Mutating a nanobody against a winged helix-turn-helix protein

The target was a winged helix-turn-helix domain-containing protein from Pseudonocardiaceae, possibly just one domain of it.

Target sequence: MTHTVRVHDRPVPLTRKEFELLTLLACHPGDVVGRRQILRQVWDDDDLTRSRTIDTHVNSLRRKLGSSDWVVTVRGVGFRLAEI

Starting nanobody, numbered sequentially along the chain: QVQLQESGGGLVQPGGSLRLSCAASGRAFSRYPASWFRQAPGKEREFVATATRTGALTFYADSVQGRFTVSRDNAKNTVYLQMNSLKPEDTAVYYCAIQIPISSEETRPYWGQGTQVTVSS

Modelled complex:
């Protein structure tokens, strides 16, 4: 089952996990969401050794949204949705 | 302290259209995503659509994809839901919501009182 986001008016189908990750970031505008929080809220997991899953999904989001600018990496901390 | 008030619900035939509005009070509206949820009789409240703070990204449940469009006008503190090609399954009370973070892992939802949409032939 796919979920759809629109970038302005362009529909972009996402997997459930991609959608949940993007939605979480959008709920914290201007704030960095930490890797532990992302794992807990999207994957129901708090094991930071498994946080490479986040990077895989962020890379997929960047590709699907059409720009690497939408999801900003904050090294050593987490990720932020660009303020637009 | 955010107050939300929905309007625009009503009775409409299948295939018809309605536009819901949600007027917000307070400064928090333009800082956070605004969402629409709905609740049909005997069912749990379900997600319909969300617009990000600026409206540049919008999110939709699969059941409404392609038929509903969420938008917002931050100058008027208002979020809209344009509903096209309505089906009897869309019959529900529609709620607008703003979720405001109160800690790193917790948000406080602010709900409107709801507006009834009935799709019936």
């Amino acid at each position: 089952m796919t979920h759809t986001v629109r970038v302005h008016d362009r529909p972009v189908p996402l997997t459930r996990k991609e959608f949940e990750l993007l939605t979480l970031l959008a709920c914290h505008p201007g704030d960095v969401v930490g890797r532990r929080q992302i794992l807990r809220q999207v994957w129901d997991d708090d094991d930071l050794t498994r946080s490479r899953t986040i990077d895989t999904h962020v890379n997929s989001l960047r590709r699907k949204l059409g720009s690497s600018d939408w999801v900003v990496t904050v090294r050593g901390v987490g990720f932020r949705l660009a303020e637009i | 302290q955010v107050q939300l008030q929905e309007s625009g619900g009503g009775l409409v035939q299948p295939g018809g259209s309605l536009r819901l509005s949600c007027a917000a009070s307070g400064r928090a509206f333009s800082r956070y995503p605004a969402s629409w949820f709905r609740q049909a009789p005997g069912k749990e409240r379900e997600f319909v659509a969300t617009a990000t703070r600026t409206g540049a990204l919008t999110f939709y449940a699969d059941s409404v994809q392609g038929r509903f469009t969420v938008s917002r006008d931050n100058a008027k503190n208002t979020v809209y839901l344009q509903m096209n090609s309505l089906k009897p399954e869309d019959t529900a009370v529609y709620y607008c919501a703003i979720q405001i973070p109160i800690s790193s892992e917790e948000t406080r939802p602010y709900w409107g009182q709801g507006t009834q949409v009935t799709v019936s032939s």

Nothing here was tested at the bench, so all structures and all changes in binding are computed predictions.

Trial 1. F59N gave a predicted loss. In the parent, the ring of F59 in CDR2 lay against the target's strand residue V5 and its helix residues F19, L22, T23 and A26. With asparagine there, the nanobody could not be placed on the target with confidence. A small polar amide was probably a poor cover for such a hydrophobic patch. The starting design remained the parent.

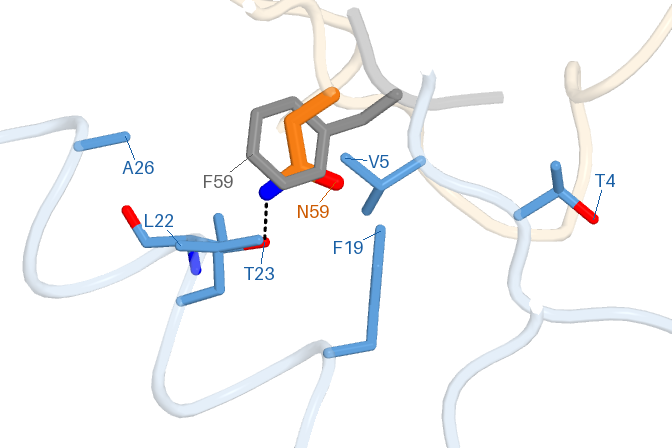
F59N is shown with the old side chain in gray, the new one in orange, and target residues including V5, F19, L22 and A26 in blue. The close-ups each come from a single predicted structure, whose polar contacts are dashed; the description keeps to bonds found in a majority of the models.

Trial 2. P33L left predicted binding about where it was. The proline in CDR1 had rested on target C27, and the leucine met the neighboring A26 instead. Meanwhile, nanobody Y32 and P101 lost touch with target P29 and H28, and S104 gave up its backbone hydrogen bond to target Q37. Leucine seemed acceptable beside this helix, but it was not kept.

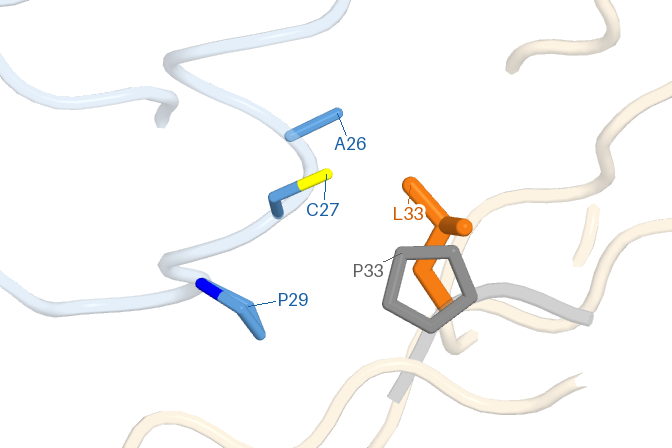
P33L is shown beside target A26, C27 and P29.

Trial 3. With F59L, the prediction was essentially unchanged. Leucine still reached target V5, F19 and L22, though not T23 or A26, and the salt bridge from nanobody R53 to target E83 disappeared. Set against the asparagine result, this suggested that hydrophobic bulk mattered more here than an aromatic ring as such. The parent stayed the same.

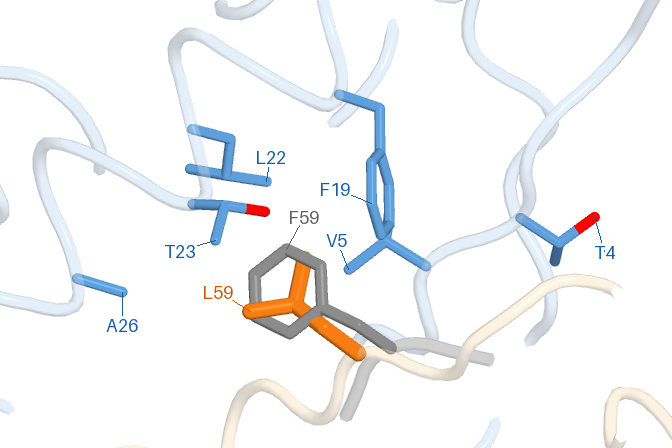
F59L is shown among target V5, F19, L22, T23 and A26.

Trial 4. L57H came out as a predicted loss and was dropped. L57, also in CDR2, had been nestled among target V5, V7, W70 and L81, and the histidine variant had no reliable binding position. These target side chains are largely nonpolar, so they would presumably offer little to the polar nitrogens of an imidazole ring.

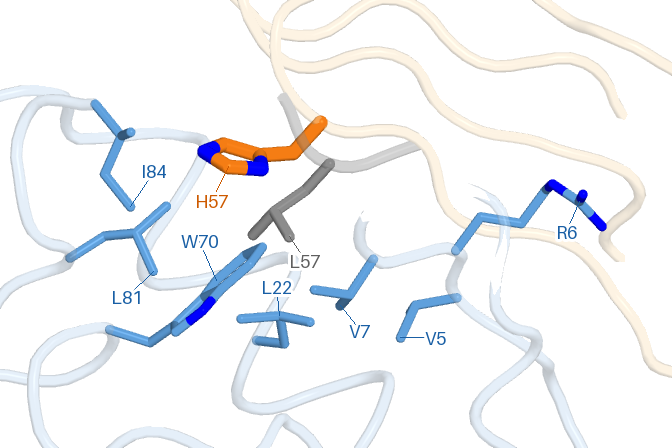
L57H is shown near target V5, V7, W70 and L81.

Trial 5. A predicted loss followed P33L/L57N, and neither mutation was retained. The parent's contacts, P33 with target C27 and L57 with target V5, V7, W70 and L81, gave way to an uncertain complex. Since P33L had been neutral alone, suspicion fell on L57N, which again put a polar group into a hydrophobic pocket.

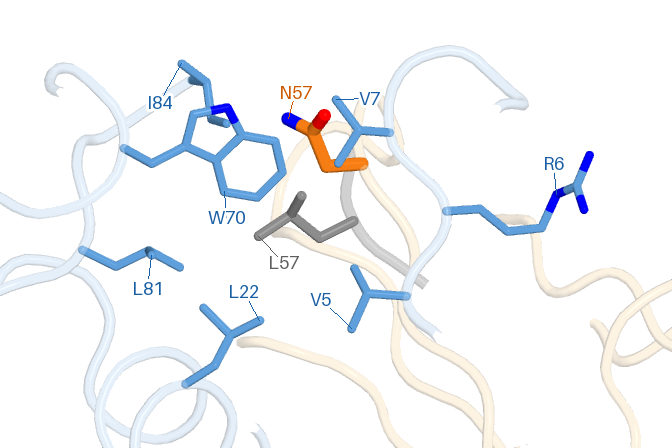
The L57N mutation is shown with target V5, V7, W70 and L81 around it.

Trial 6. F59P/E105D produced a predicted loss, leaving the parent in place. F59 had covered the patch around target F19, while E105 in CDR3 had touched target Q37, formed a salt bridge with R40 and made a backbone hydrogen bond to Q41. The variant could not be positioned reliably. Proline removes the large ring and constrains the backbone, and aspartate keeps the charge but shortens its reach, so either could have contributed.

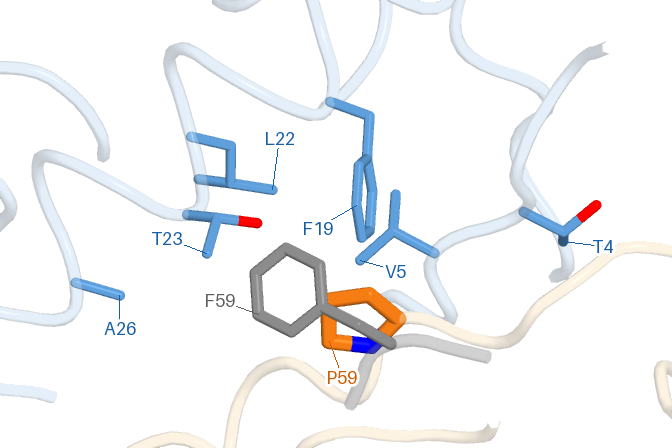
The F59P mutation is shown facing target V5, F19, L22, T23 and A26.

Trial 7. For T58D the result was a predicted loss, and it was discarded. Nanobody T58 had been hydrogen bonded to target R6, backbone to backbone, and with aspartate the placement became uncertain. A negative charge near an arginine might look attractive, but this contact ran through the main chain. Threonine favors an extended strand much more than aspartate does, which may have helped hold that pairing.

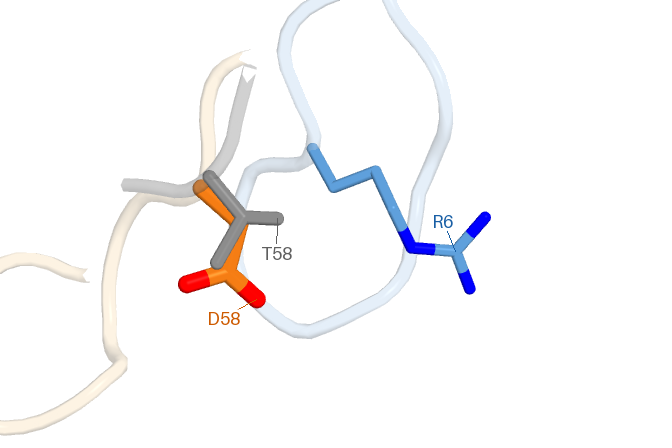
T58D is shown next to target R6.

Trial 8. T54V brought a predicted gain and became the parent. The threonine in CDR2 had leaned on the target's terminal I84 and hydrogen bonded to its backbone. Valine, similar in shape but lacking the hydroxyl, gave up that bond and lay against target E83, while framework F47 lost contact with target F19. The contacts did not readily explain the gain, though they suggested that the threonine's hydrogen bond was dispensable.

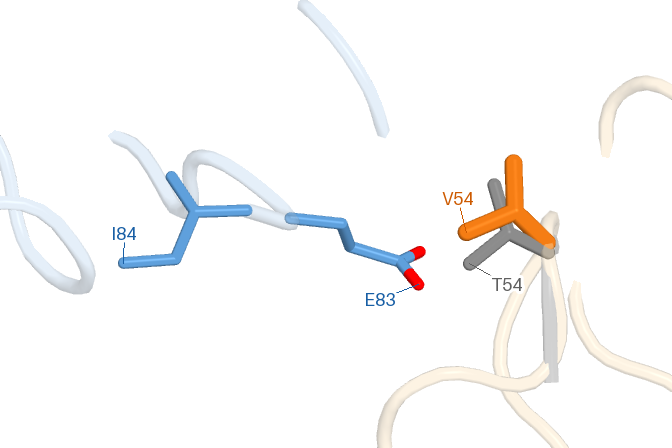
T54V is shown beside target E83 and I84.

Trial 9. P33L/F59W/S104E registered a predicted gain, and all three were carried forward. L33 touched target A26 and C27, where proline had touched C27 and P29. W59 kept target V5 and F19 and exchanged L22 and A26 for T23, while E104 in CDR3 preserved the backbone hydrogen bond to target Q37. Elsewhere, nanobody R53 left target P29, and framework Y60 and Q65 let go of target T4. The broad indole plausibly suited the hydrophobic patch, and glutamate added negative charge near target R40, but this trial could not separate their effects.

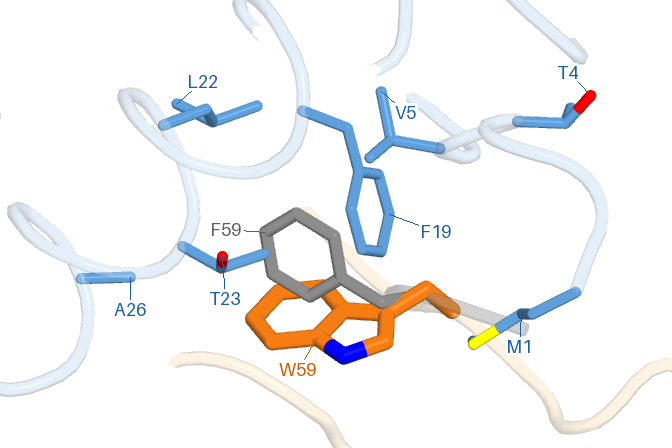
The F59W mutation is shown with target V5, F19, L22, T23 and A26.

Trial 10. The predicted loss from L33G/T58N was large, and the pair was rejected. L33 had sat against target A26 and C27, and T58 had paired with the backbone of target R6; the variant had no dependable fit. Glycine removes the side chain and loosens the loop, while asparagine, like aspartate, is a poorer strand former than threonine. Both were plausible causes.

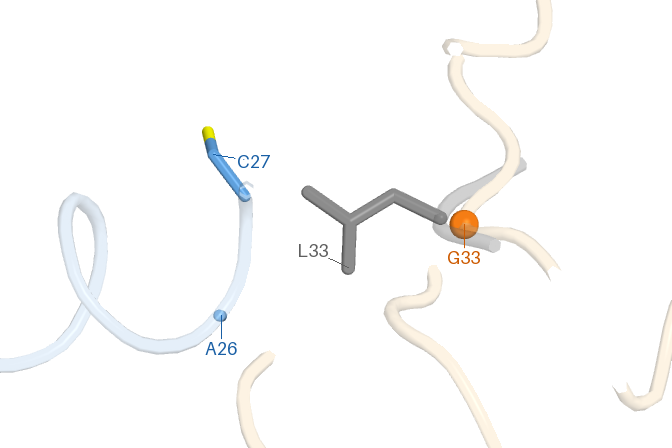
The L33G mutation, laid onto the parent's pose, is shown by target A26 and C27.

Trial 11. R31N led to a large predicted loss and was not kept. In the parent, this CDR1 arginine only grazed target P29, yet replacing it left the whole complex uncertain. So faint a contact did not account for the result. The arginine's positive charge or its influence on the loop may have mattered.

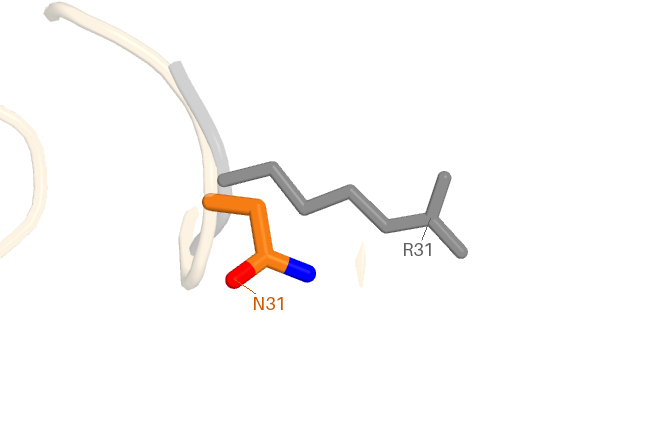
R31N is shown laid onto the parent's pose, with no target residue close enough to be drawn.

Trial 12. A34M/P109Y yielded a predicted gain and became the parent. Neither position, in CDR1 and CDR3 respectively, touched the target consistently before or after. Elsewhere, nanobody R31 gained a salt bridge with target D31, L57 picked up target V5, and E104 made a backbone hydrogen bond to target Q41. The salt bridge from R53 to target E83 and the contact of E105 with target Q37 were lost. The larger side chains may have acted indirectly by reshaping or supporting the loops, and neither could be credited alone.

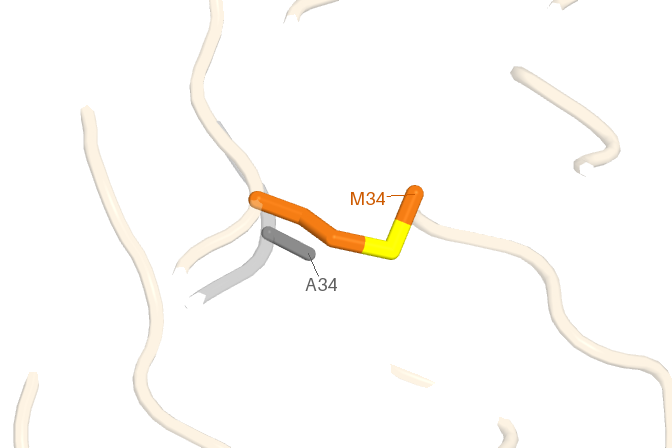
The A34M mutation is shown, with no target residue near enough to appear.

Trial 13. Y32I/A56S/W59F resulted in a large predicted loss, so the parent stood. Y32 had rested on target P29, A56 had touched target W70 and paired with the backbone of H8, and W59 had covered target V5, F19 and T23. No trustworthy arrangement emerged for the variant. It removed an aromatic ring from beside a proline, put a hydroxyl near a tryptophan and shrank the side chain at 59, and any of these could have hurt.

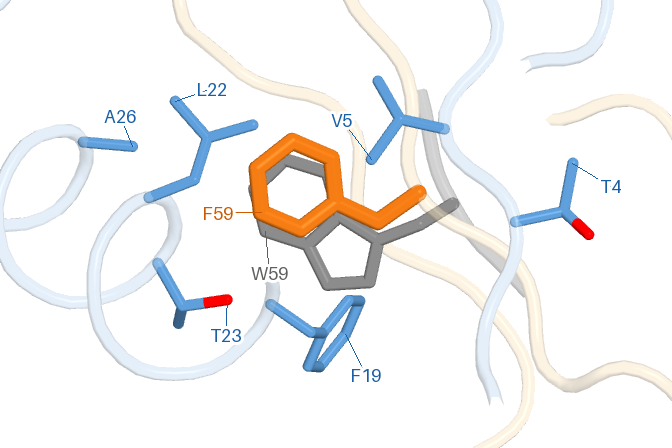
The W59F mutation is shown near target V5, F19, L22, T23 and A26.

Trial 14. With Y32R/L57M/E105D came a large predicted loss, and none was adopted. R32 only brushed target P29, where the tyrosine had made firm contact, and neighboring R31 lost its salt bridge to target D31. M57 kept target V5, V7 and W70 and added L22 and L65, while D105 retained the salt bridge to target R40. The visible damage was thus in CDR1, making Y32R a reasonable suspect, although a flexible methionine or a shorter acid could also have carried a cost.

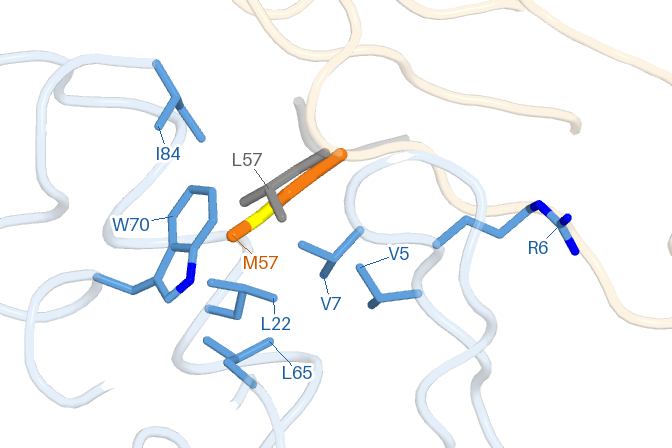
The L57M mutation is shown among target V5, V7, L22, L65 and W70.

Trial 15. L33P/W59F/E104T amounted to a large predicted loss and was set aside. P33 kept target C27 but not A26, and F59 added target L22 and A26 to the tryptophan's contacts. T104 made a backbone hydrogen bond to target Q37, but lacked the glutamate's salt bridge to R40 and backbone bond to Q41. In the framework, Y60 and Q65 regained target T4 while D62 lost target M1 and T2. Removing the charge at 104 may have mattered, but its share could not be isolated.

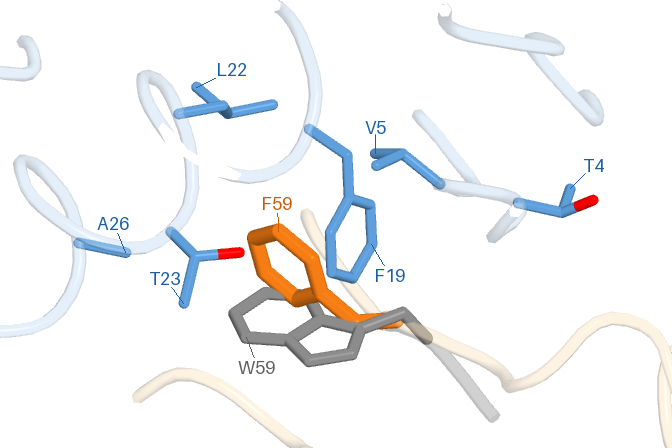
The W59F mutation is shown against target V5, F19, L22, T23 and A26.

Trial 16. R31H/Y32R/A56G incurred a large predicted loss, and the parent was retained. Nanobody R31 had touched target P29, hydrogen bonded to its backbone and formed the salt bridge with target D31. Y32 had also met P29, and A56 had engaged target H8 and W70. The variant's position was uncertain. Histidine is shorter than arginine and mostly uncharged, arginine lacks tyrosine's ring, and glycine removes a methyl group and frees the backbone, so each offered a possible explanation.

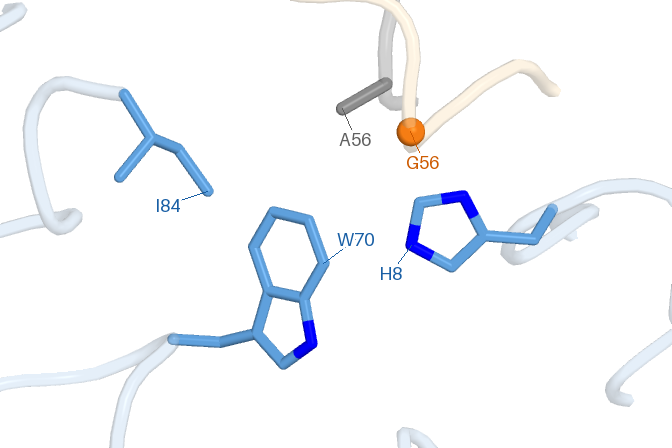
The A56G mutation is shown near target H8, W70 and I84.

Trial 17. W59F on its own caused a large predicted loss and was rejected. Phenylalanine kept target V5, F19 and T23 and also reached L22 and A26. Nanobody F47 gained target H3 and F19, and A56 settled against target H8, while Y32 lost target P29. The wider spread of contacts did not explain the loss; perhaps the larger indole seated the nanobody better as a whole. This isolated the value of W59 in this parent, and suggested that W59F could have driven much of the loss in trials 13 and 15.

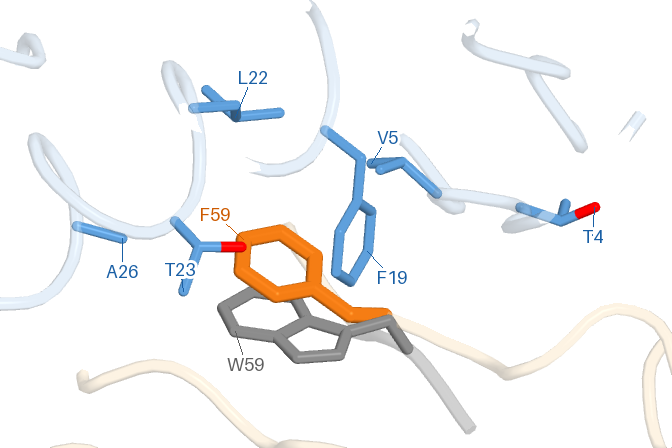
W59F is shown with target V5, F19, L22, T23 and A26.

Trial 18. A large predicted loss came from A56W/L57W/Q99G, which was discarded. A56 had lain against target W70 while pairing with H8, L57 had sat among target V5, V7 and W70, and Q99 in CDR3 had only skimmed target C27. The variant could not be seated with confidence. Adjacent tryptophans may have crowded the pocket and disturbed the backbone pairing, though glycine could also have loosened CDR3.

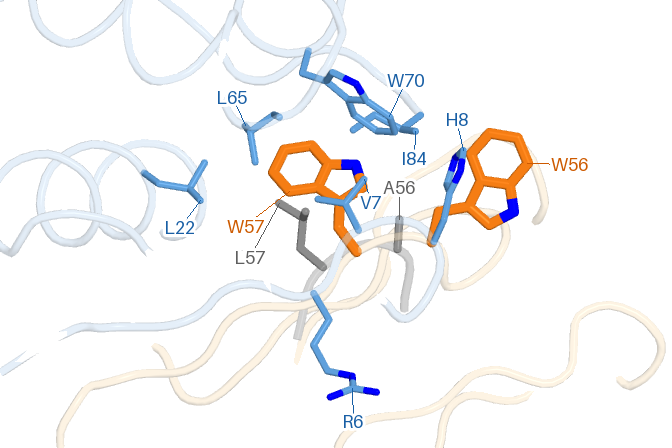
The A56W and L57W mutations are shown near target V7, H8, L22, L65 and W70.

Trial 19. V54N delivered a predicted gain and was kept. Valine had made only glancing contact with target I84, whereas asparagine hydrogen bonded to its backbone. A polar amide plausibly suited this end of the target chain. The original threonine had also made such a bond and had been bettered by valine, however, so the bond's geometry or the intervening mutations presumably mattered too.

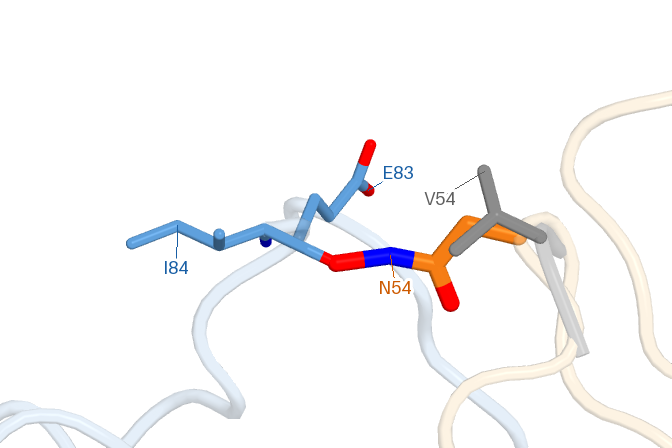
V54N is shown next to target E83 and I84.

The best design came from trial 19 and carried P33L/A34M/T54N/F59W/S104E/P109Y. It showed a large predicted gain over the start, with a confidently modelled interface.

Final sequence: QVQLQESGGGLVQPGGSLRLSCAASGRAFSRYLMSWFRQAPGKEREFVATATRNGALTWYADSVQGRFTVSRDNAKNTVYLQMNSLKPEDTAVYYCAIQIPISEEETRYYWGQGTQVTVSS

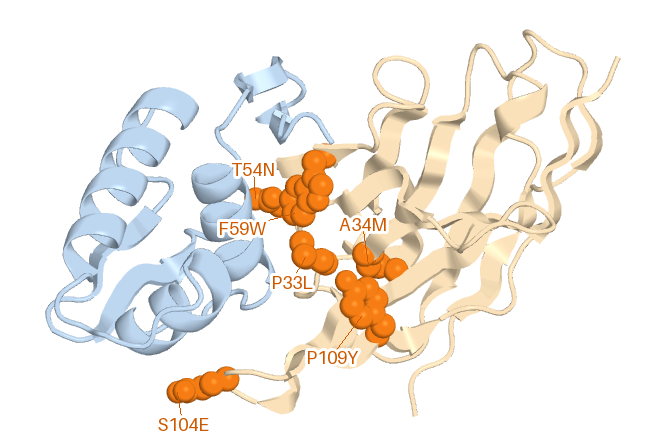
The whole final complex is shown with the target in pale blue, the nanobody in pale orange, and side chains that differ from the start as orange spheres.

For this target, the predictions favored an interface centered on CDR2. They preferred tryptophan at nanobody position 59, over target V5, F19 and T23, and leucine at 57, among target V5, V7, W70 and L81. On either side of that leucine, a small A56 and a strand-favoring T58 paired with the backbones of target H8 and R6. Asparagine was preferred at 54, where it reached the backbone of target I84.

Around this core, the favored design placed the long, positive R31 by target P29 and D31, the aromatic Y32 on P29, and the hydrophobic L33 on A26 and C27. It also had R53 opposite target E83, and glutamates at 104 and 105 by the target helix bearing Q37 and R40. Apart from R31, the support for these choices came from contacts or combined mutations, and M34 and Y109 were favored only as a pair.

The predictions argued against polar side chains at 57 or 59, aspartate at 58, shortening R31, and returning W59 to phenylalanine. Less certainly, they disfavored asparagine at 58, glycine at 33 or 56, replacing Y32, and tryptophans at both 56 and 57. Touching more target residues was not in itself a sign of stronger predicted binding.